Q: The target is a MerR family transcriptional regulator from Gemmatimonadota.

Target sequence: MDFKTATDRLSAAKITADDIAEACGVVRNSIARARLEPSSPAYRSPPSNWRPALASLARERIEELRRFVQEIESER

Starting minibinder: PSKYARRLEKAKENIGDIPLLIALVREAAEEFLSDNAETVTGKQRNDVYILLDDFIANARDLERGGSATKEDVFDAIDILAALIEHILQ

Computed backbone of the complex, before any changes:
């Protein structure tokens, strides 16, 4: 899975470019450049830690949703 | 440099008025796409919008006192201008 596809899928889950930039330790512009076509002069390769960083963001969202299920199914 | 790149550079003078800055940069980028619709590929059009959205996100973050700096906003404009110049070659 390439970076463009991975970030598109996370965006669909409401994980923003801001979240991704913070998790990778880069500015927003670096994330935008890594999402361009590789042939683009403005293209820059994704941050080297992008796979574990994106996985961590996804796990956080999974945990948030798990807690939501517990709350909405609560006897209260 | 093209008329679009000159407009984008001049737009930086409006860093003190973020809504105006956003309008000017968007207008320049969208006019570029409209003027060159027959030669710009779908992939190039998508890249222009990726960079325009990035610029807007930086500009709004700066406006609300977030972590984005004036330098981040100017860099986003410069990156967008560089893409437009490349497409026009």
């Amino acid at each position: 899975m390439d970076f463009k596809t991975a970030t598109d899928r996370l965006s669909a889950a409401k994980i923003t470019a801001d979240d991704i930039a913070e998790a990778c330790g880069v500015v927003r512009n670096s994330i935008a450049r890594a999402r361009l076509e590789p042939s683009s002069p403005a293209y820059r390769s994704p941050p080297s830690n992008w796979r574990p960083a994106l996985a961590s963001l996804a796990r956080e969202r999974i945990e948030e949703l798990r807690r939501f299920v517990q709350e909405i199914e609560s006897e209260r | 440099p093209s008329k679009y790149a000159r407009r984008l550079e001049k737009a930086k003078e409006n860093i003190g008025d973020i809504p105006l800055l956003i309008a000017l940069v968007r207008e320049a980028a969208e006019e570029f796409l409209s003027d060159n619709a027959e030669t710009v590929t779908g992939k190039q059009r998508n890249d222009v919008y990726i960079l325009l959205d990035d610029f807007i996100a930086n500009a709004r973050d700066l406006e609300r006192g977030g972590s984005a700096t004036k330098e981040d906003v100017f860099d986003a404009i410069d990156i967008l201008a560089a893409l437009i110049e490349h497409i026009l070659q």

A: All structures and binding effects discussed here are model predictions, untested in the lab.

Q: The first trial makes three substitutions in the binder: A57→Y in helix 3, and I79→S and H86→L in helix 4. What happens?

A: The predicted effect is strongly negative, and the starting design remains the current lead. In that design, A57 grazes the target's R28, I79 rests against its N29 and R33, and H86 meets its P41. The variant cannot be placed reliably. Serine gives up isoleucine's nonpolar bulk, which may matter, but no single substitution can be blamed.

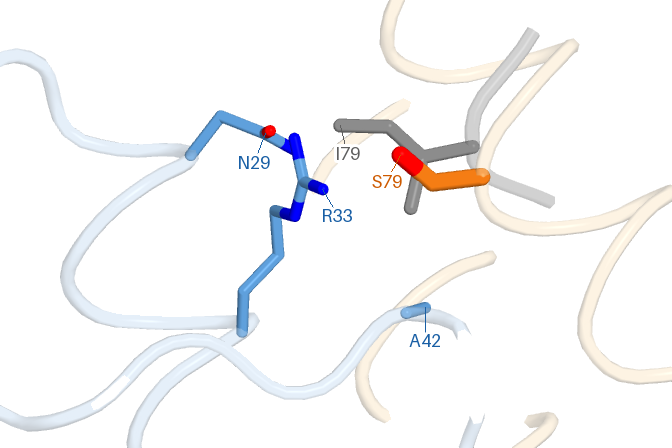
I79→S near target N29, R33 and A42, with the old side chain gray, the new one orange and target residues blue. Here and below, any dashes link polar atoms that lie close in one sampled model; the description keeps to bonds found in a majority of the models.

Q: What does K43→E do in helix 3?

A: It scores below the current lead. The binder's K43 forms a salt bridge with the target's E37, whereas glutamate puts a like charge beside it. Repulsion may contribute, and a backbone hydrogen bond from the binder's D72 to target N29 also disappears.

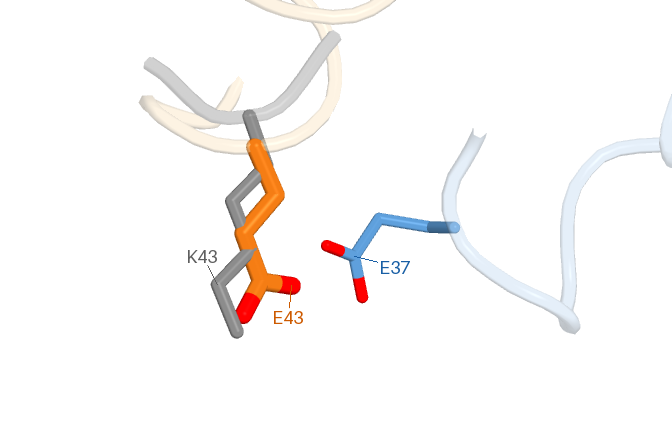
K43→E beside target E37.

Q: And L51→K, further along that helix?

A: The variant falls far below the current lead. Leucine lies against L36 in a target loop, and with lysine there is no trustworthy pose. A charged side chain probably makes a poor partner for this nonpolar spot.

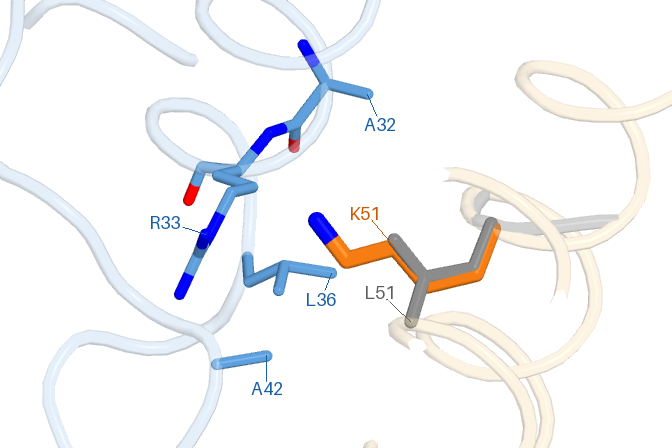
L51→K laid onto the earlier design's pose, with target A32, R33, L36 and A42.

Q: How does its neighbour fare with I50→V?

A: The predicted effect is negative. I50 nestles against the target's A32, R35 and L36. Valine is just one methylene smaller, yet the binding pose becomes uncertain, suggesting that this position needs enough bulk to reach the surface.

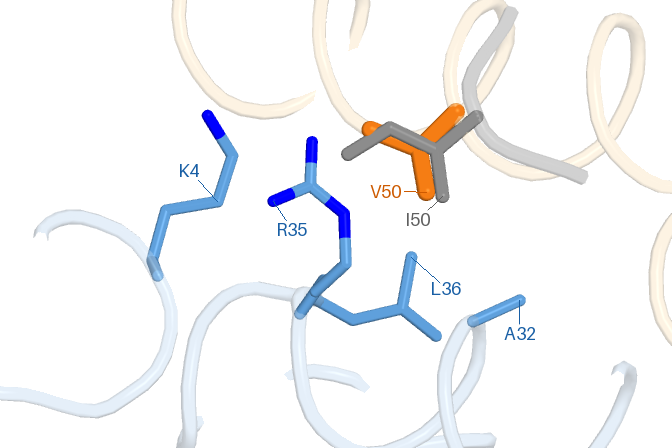
I50→V with target K4, A32, R35 and L36.

Q: What about D75→E in helix 4?

A: This scores far above the current lead and takes its place. Aspartate only brushes the target's N29, while glutamate hydrogen-bonds to it, although the binder's D54 loses contact with that residue. The extra methylene plausibly brings the carboxylate within reach in this pose.

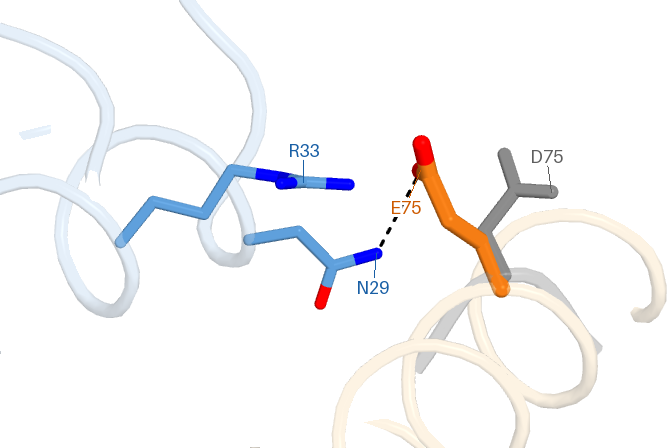
D75→E with target N29 and R33.

Q: With E75 in place, what does K43→E do?

A: The predicted effect is strongly negative. Both lysine and glutamate touch the target's E37, now with neither a salt bridge nor a close like-charge pairing, so the local contacts explain little. Further away, the binder's N58 and D72 lose their hydrogen bonds to target N29, while D54 gains one and L83 meets target P41.

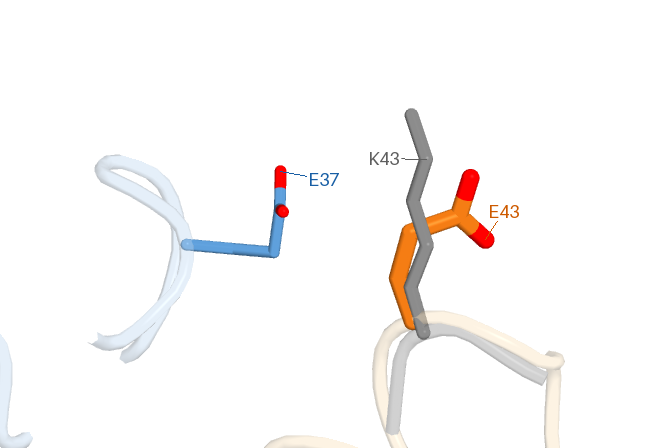
K43→E in the E75 design, beside target E37.

Q: The next trial combines D47→G, A57→E and H86→M. How does it do?

A: It scores far below the current lead. There, D47 touches the target's L36 and E37 and hydrogen-bonds to the E37 backbone, despite their like charges. A57 lies against target R28, and H86 against P41. The variant has no dependable pose. Glycine removes a side chain and tends to loosen helices, but its share of the loss is unknown.

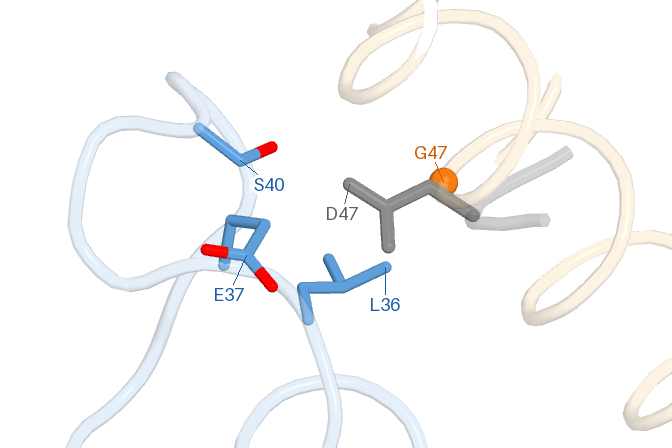
D47→G with target L36, E37 and S40.

Q: And K43→P, D47→E and I50→A together?

A: Their predicted effect is negative by a wide margin. P43 and A50 make no lasting contact with the target. E47 keeps the unfavorable charge pairing with target E37 but loses the backbone hydrogen bond and the packing. The binder's E75 gains a salt bridge to target R33, apparently too little to offset what helix 3 gives up.

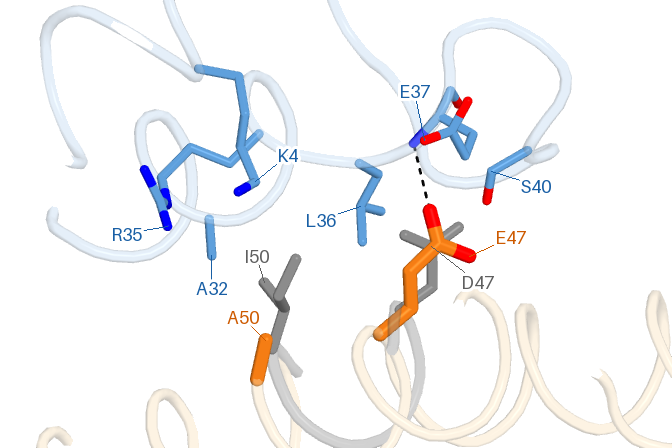
D47→E and I50→A with target K4, A32, R35, L36, E37 and S40.

Q: What comes of reversing a charge with E75→R?

A: The design drops far below the current lead. Glutamate's hydrogen bond to target N29 gives way to a glancing contact, and the binder's N58 and D72 lose their bonds to N29 too, though D54 gains one. Arginine is probably ill suited to a position so near the target's positive R33.

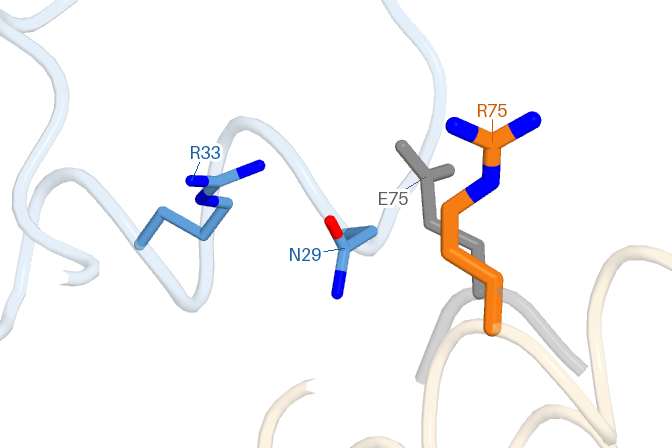
E75→R with target N29 and R33.

Q: What about A57→L, R64→S and E75→W?

A: The predicted effect is strongly negative, and the model cannot settle on a pose. In the current lead, A57 meets target R28, R64 skims target D18, and E75 bonds to target N29. Losing that carboxylate is a plausible cause, though this trial does not isolate it.

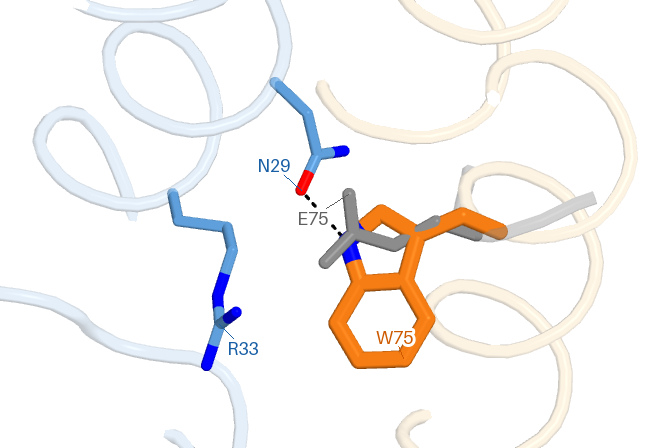
E75→W with target N29 and R33.

Q: How do I50→Q, L51→R and A76→L fare?

A: Together they score far below the current lead, with no reliable placement. Polar side chains replace the two nonpolar ones facing the target's L36, and A76, which only grazes target N29, becomes bulkier. Any of these could be responsible, though the result echoes L51→K.

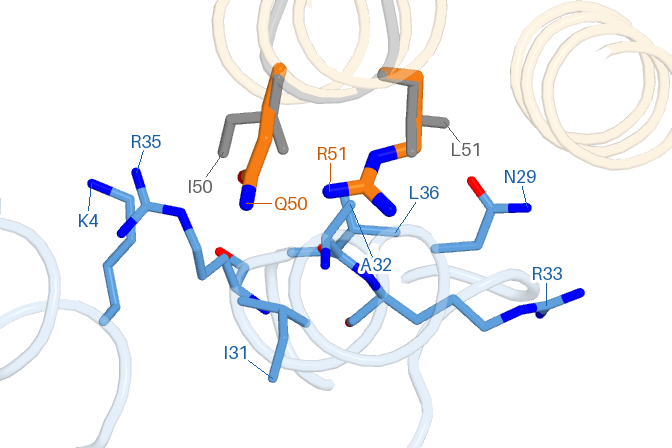
I50→Q and L51→R laid onto the earlier design's pose, with target K4, N29, I31, A32, R33, R35 and L36.

Q: What does N58→R do in helix 3?

A: It has a large negative predicted effect. Asparagine hydrogen-bonds to the target's N29, and arginine leaves the pose unresolved. A long positive side chain probably cannot reproduce that bond, and may be repelled by target R28 nearby.

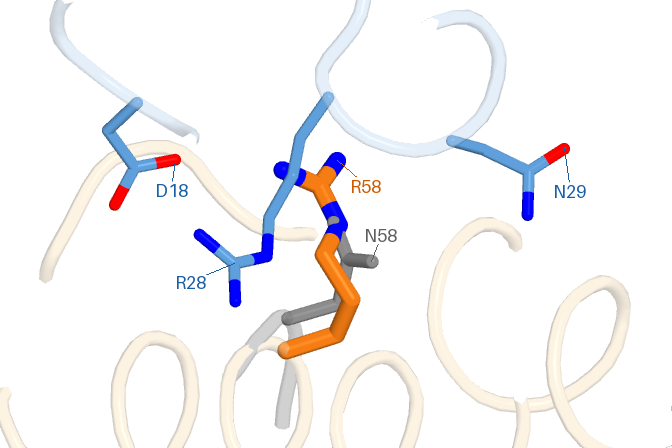
N58→R with target D18, R28 and N29.

Q: Next come S34→K in helix 2, I50→W and H86→S. What is the result?

A: The variant scores above the current lead and replaces it, with all three substitutions carried forward. The pose shifts. Where I50 met the target's A32, R35 and L36, W50 keeps R35 and reaches T7, S11 and A17. The binder's D47 leaves L36 and E37 to form salt bridges with target K4 and R35, albeit near the like-charged D8, and K43 lets go of E37.

Position 34 has no persistent target contact before or after, and S86 gives up the contact with P41. Tryptophan's broad ring is a tempting explanation, but the gain belongs to the combination.

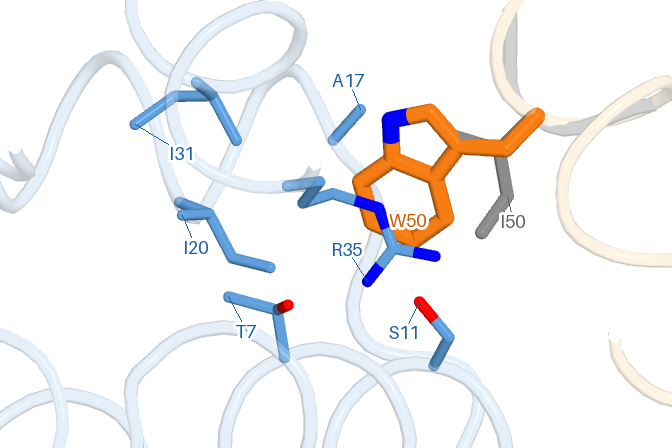
I50→W with the old binder laid onto the new pose, showing target T7, S11, A17, I20, I31 and R35.

Q: In this pose, what does A57→Y do by itself?

A: The predicted effect is negative. Alanine touches only the target's R28, while tyrosine also reaches D18 and hydrogen-bonds to it. Meanwhile the binder's N58 loses contact with R28, and W50 adjusts, bonding to target S11 and touching I31. The ring may disturb its neighbours' fit, and the added contacts do not make a better design.

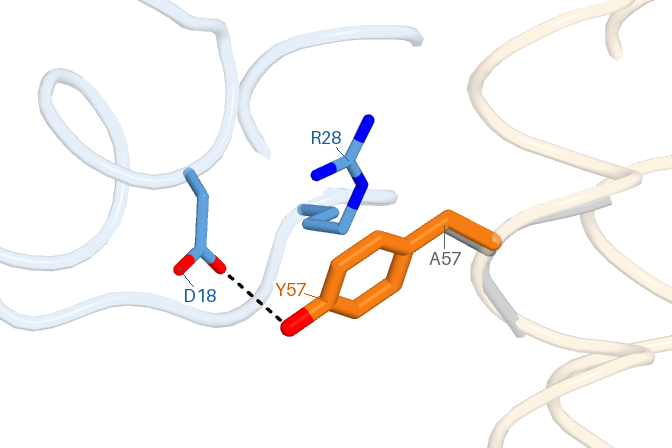
A57→Y with target D18 and R28.

Q: And D54→N, in the same helix?

A: Its predicted effect is positive, making this the current lead. Aspartate rests against the target's R28, whereas asparagine hydrogen-bonds to N29. The binder's D61 gains a salt bridge with R28, as N58 loses its contact there. An amide can both donate and accept hydrogen bonds, and removing the charge may free R28 to pair with D61.

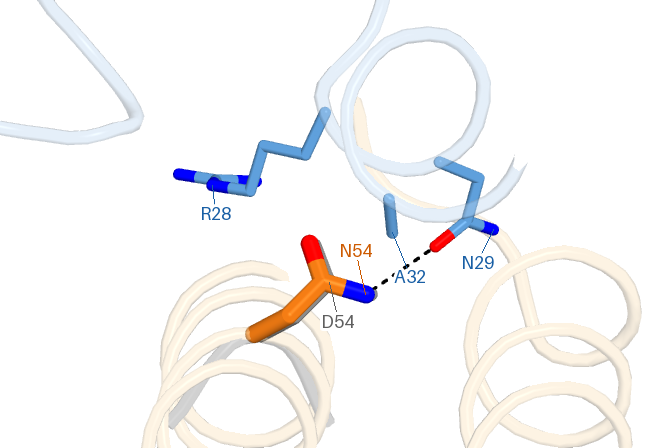
D54→N with target R28, N29 and A32.

Q: What happens with A76→Q in helix 4?

A: It lands far below the current lead. Alanine sits at the fringe of the target's N29, and glutamine yields no credible pose. Since the leucine-containing variant also lost its pose, there may be little room here, even for a side chain able to hydrogen-bond.

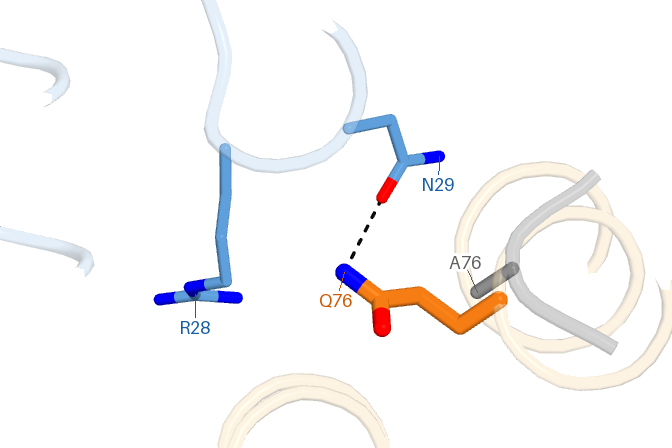
A76→Q with target R28 and N29.

Q: What if E75→D restores the original residue?

A: The predicted effect is about neutral, and the current lead keeps E75. Glutamate here touches the target's N29 and R33, with a hydrogen bond to the first and a salt bridge to the second. Aspartate retains only the salt bridge, and the binder's W50 loses contact with target T7. In this setting, charge seems to matter more than length, perhaps because N54 now also engages N29.

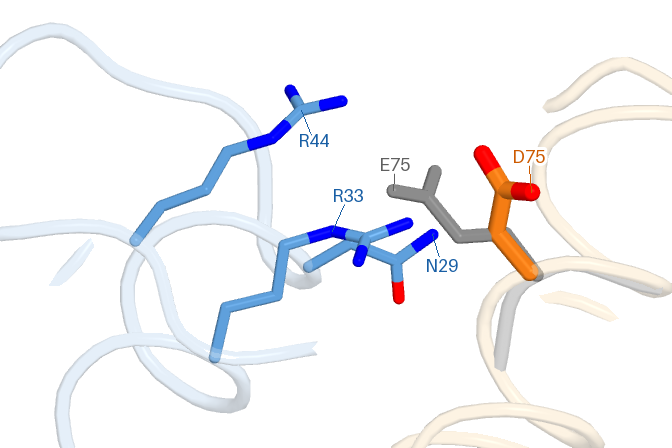
E75→D with target N29, R33 and R44.

Q: How does A57→P fare?

A: It scores below the current lead. Proline touches the target's R28 as alanine does, and the binder's N54 and N58 now touch it too, but D61 loses its salt bridge there and W50 leaves target T7. Proline lacks the backbone NH that a helix relies on, so it may distort this stretch.

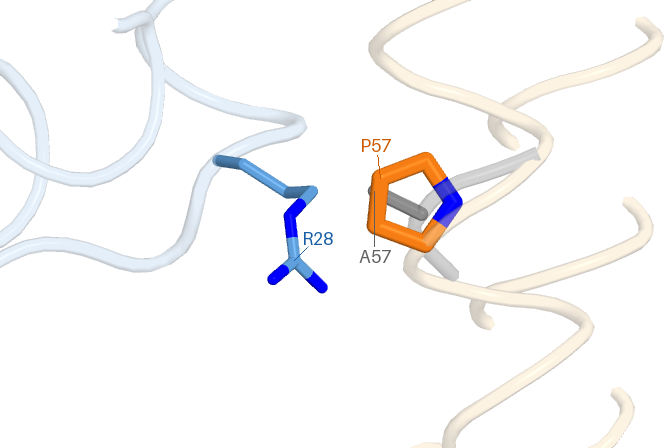
A57→P beside target R28.

Q: And A57→Y, now that N54 is present?

A: The predicted effect is negative. Tyrosine keeps alanine's contact with target R28, this time without a bond to D18. The binder's D61 loses its salt bridge, and W50 trades packing against target T7 and S11 for a hydrogen bond to S11 and contact with I31. Both tyrosine-only trials suggest that bulk here unsettles the surrounding interface.

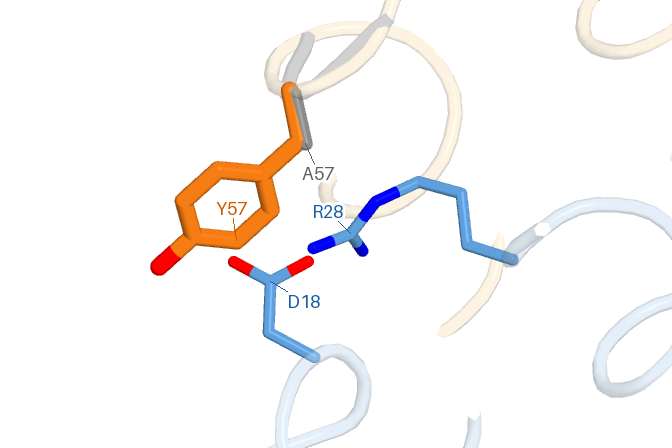
A57→Y in the N54 design, with target D18 and R28.

Q: Which design is best overall?

A: The one carrying S34→K, I50→W, D54→N, D75→E and H86→S. It scores far above the start, and its interface is predicted with confidence.

Final sequence: PSKYARRLEKAKENIGDIPLLIALVREAAEEFLKDNAETVTGKQRNDVYWLLDNFIANARDLERGGSATKEDVFEAIDILAALIESILQ

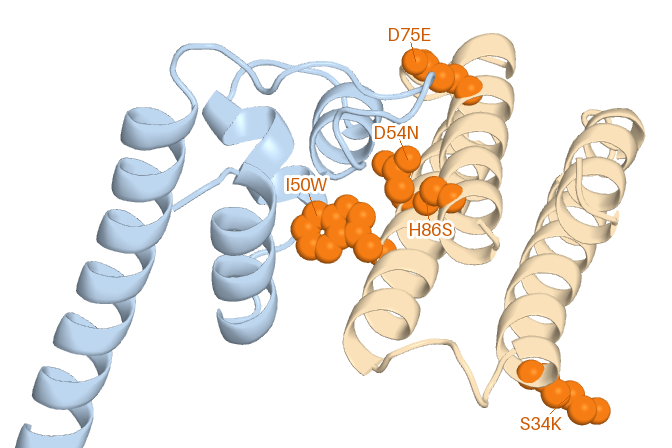
The final complex, with the target pale blue, the binder pale orange and side chains that differ from the start as orange spheres.

Q: What does this target want from a binder?

A: The predictions favor polar partners around the target's N29: amides at binder positions 54 and 58, the backbone of D72, and an acid at 75 that also pairs with target R33. Glutamate or aspartate serves at 75 in the final setting. Acids at 47 and 61 complement the target's other positive residues, K4 and R35 for the former and R28 for the latter.

They also favor nonpolar bulk alongside these bonds. W50 covers the target's T7, S11, A17 and R35, though it was never tried alone. L51 meets target A32, I79 spans N29, A32, R33 and L36, and L83 adds to the cover of L36.

Alanine is the favored residue among those tried at 57 and 76. The predictions argue against arginine at 58 or 75, a positive charge at 51, a smaller side chain at 50, tyrosine or proline at 57 and, at least in the earlier pose, glutamate at 43.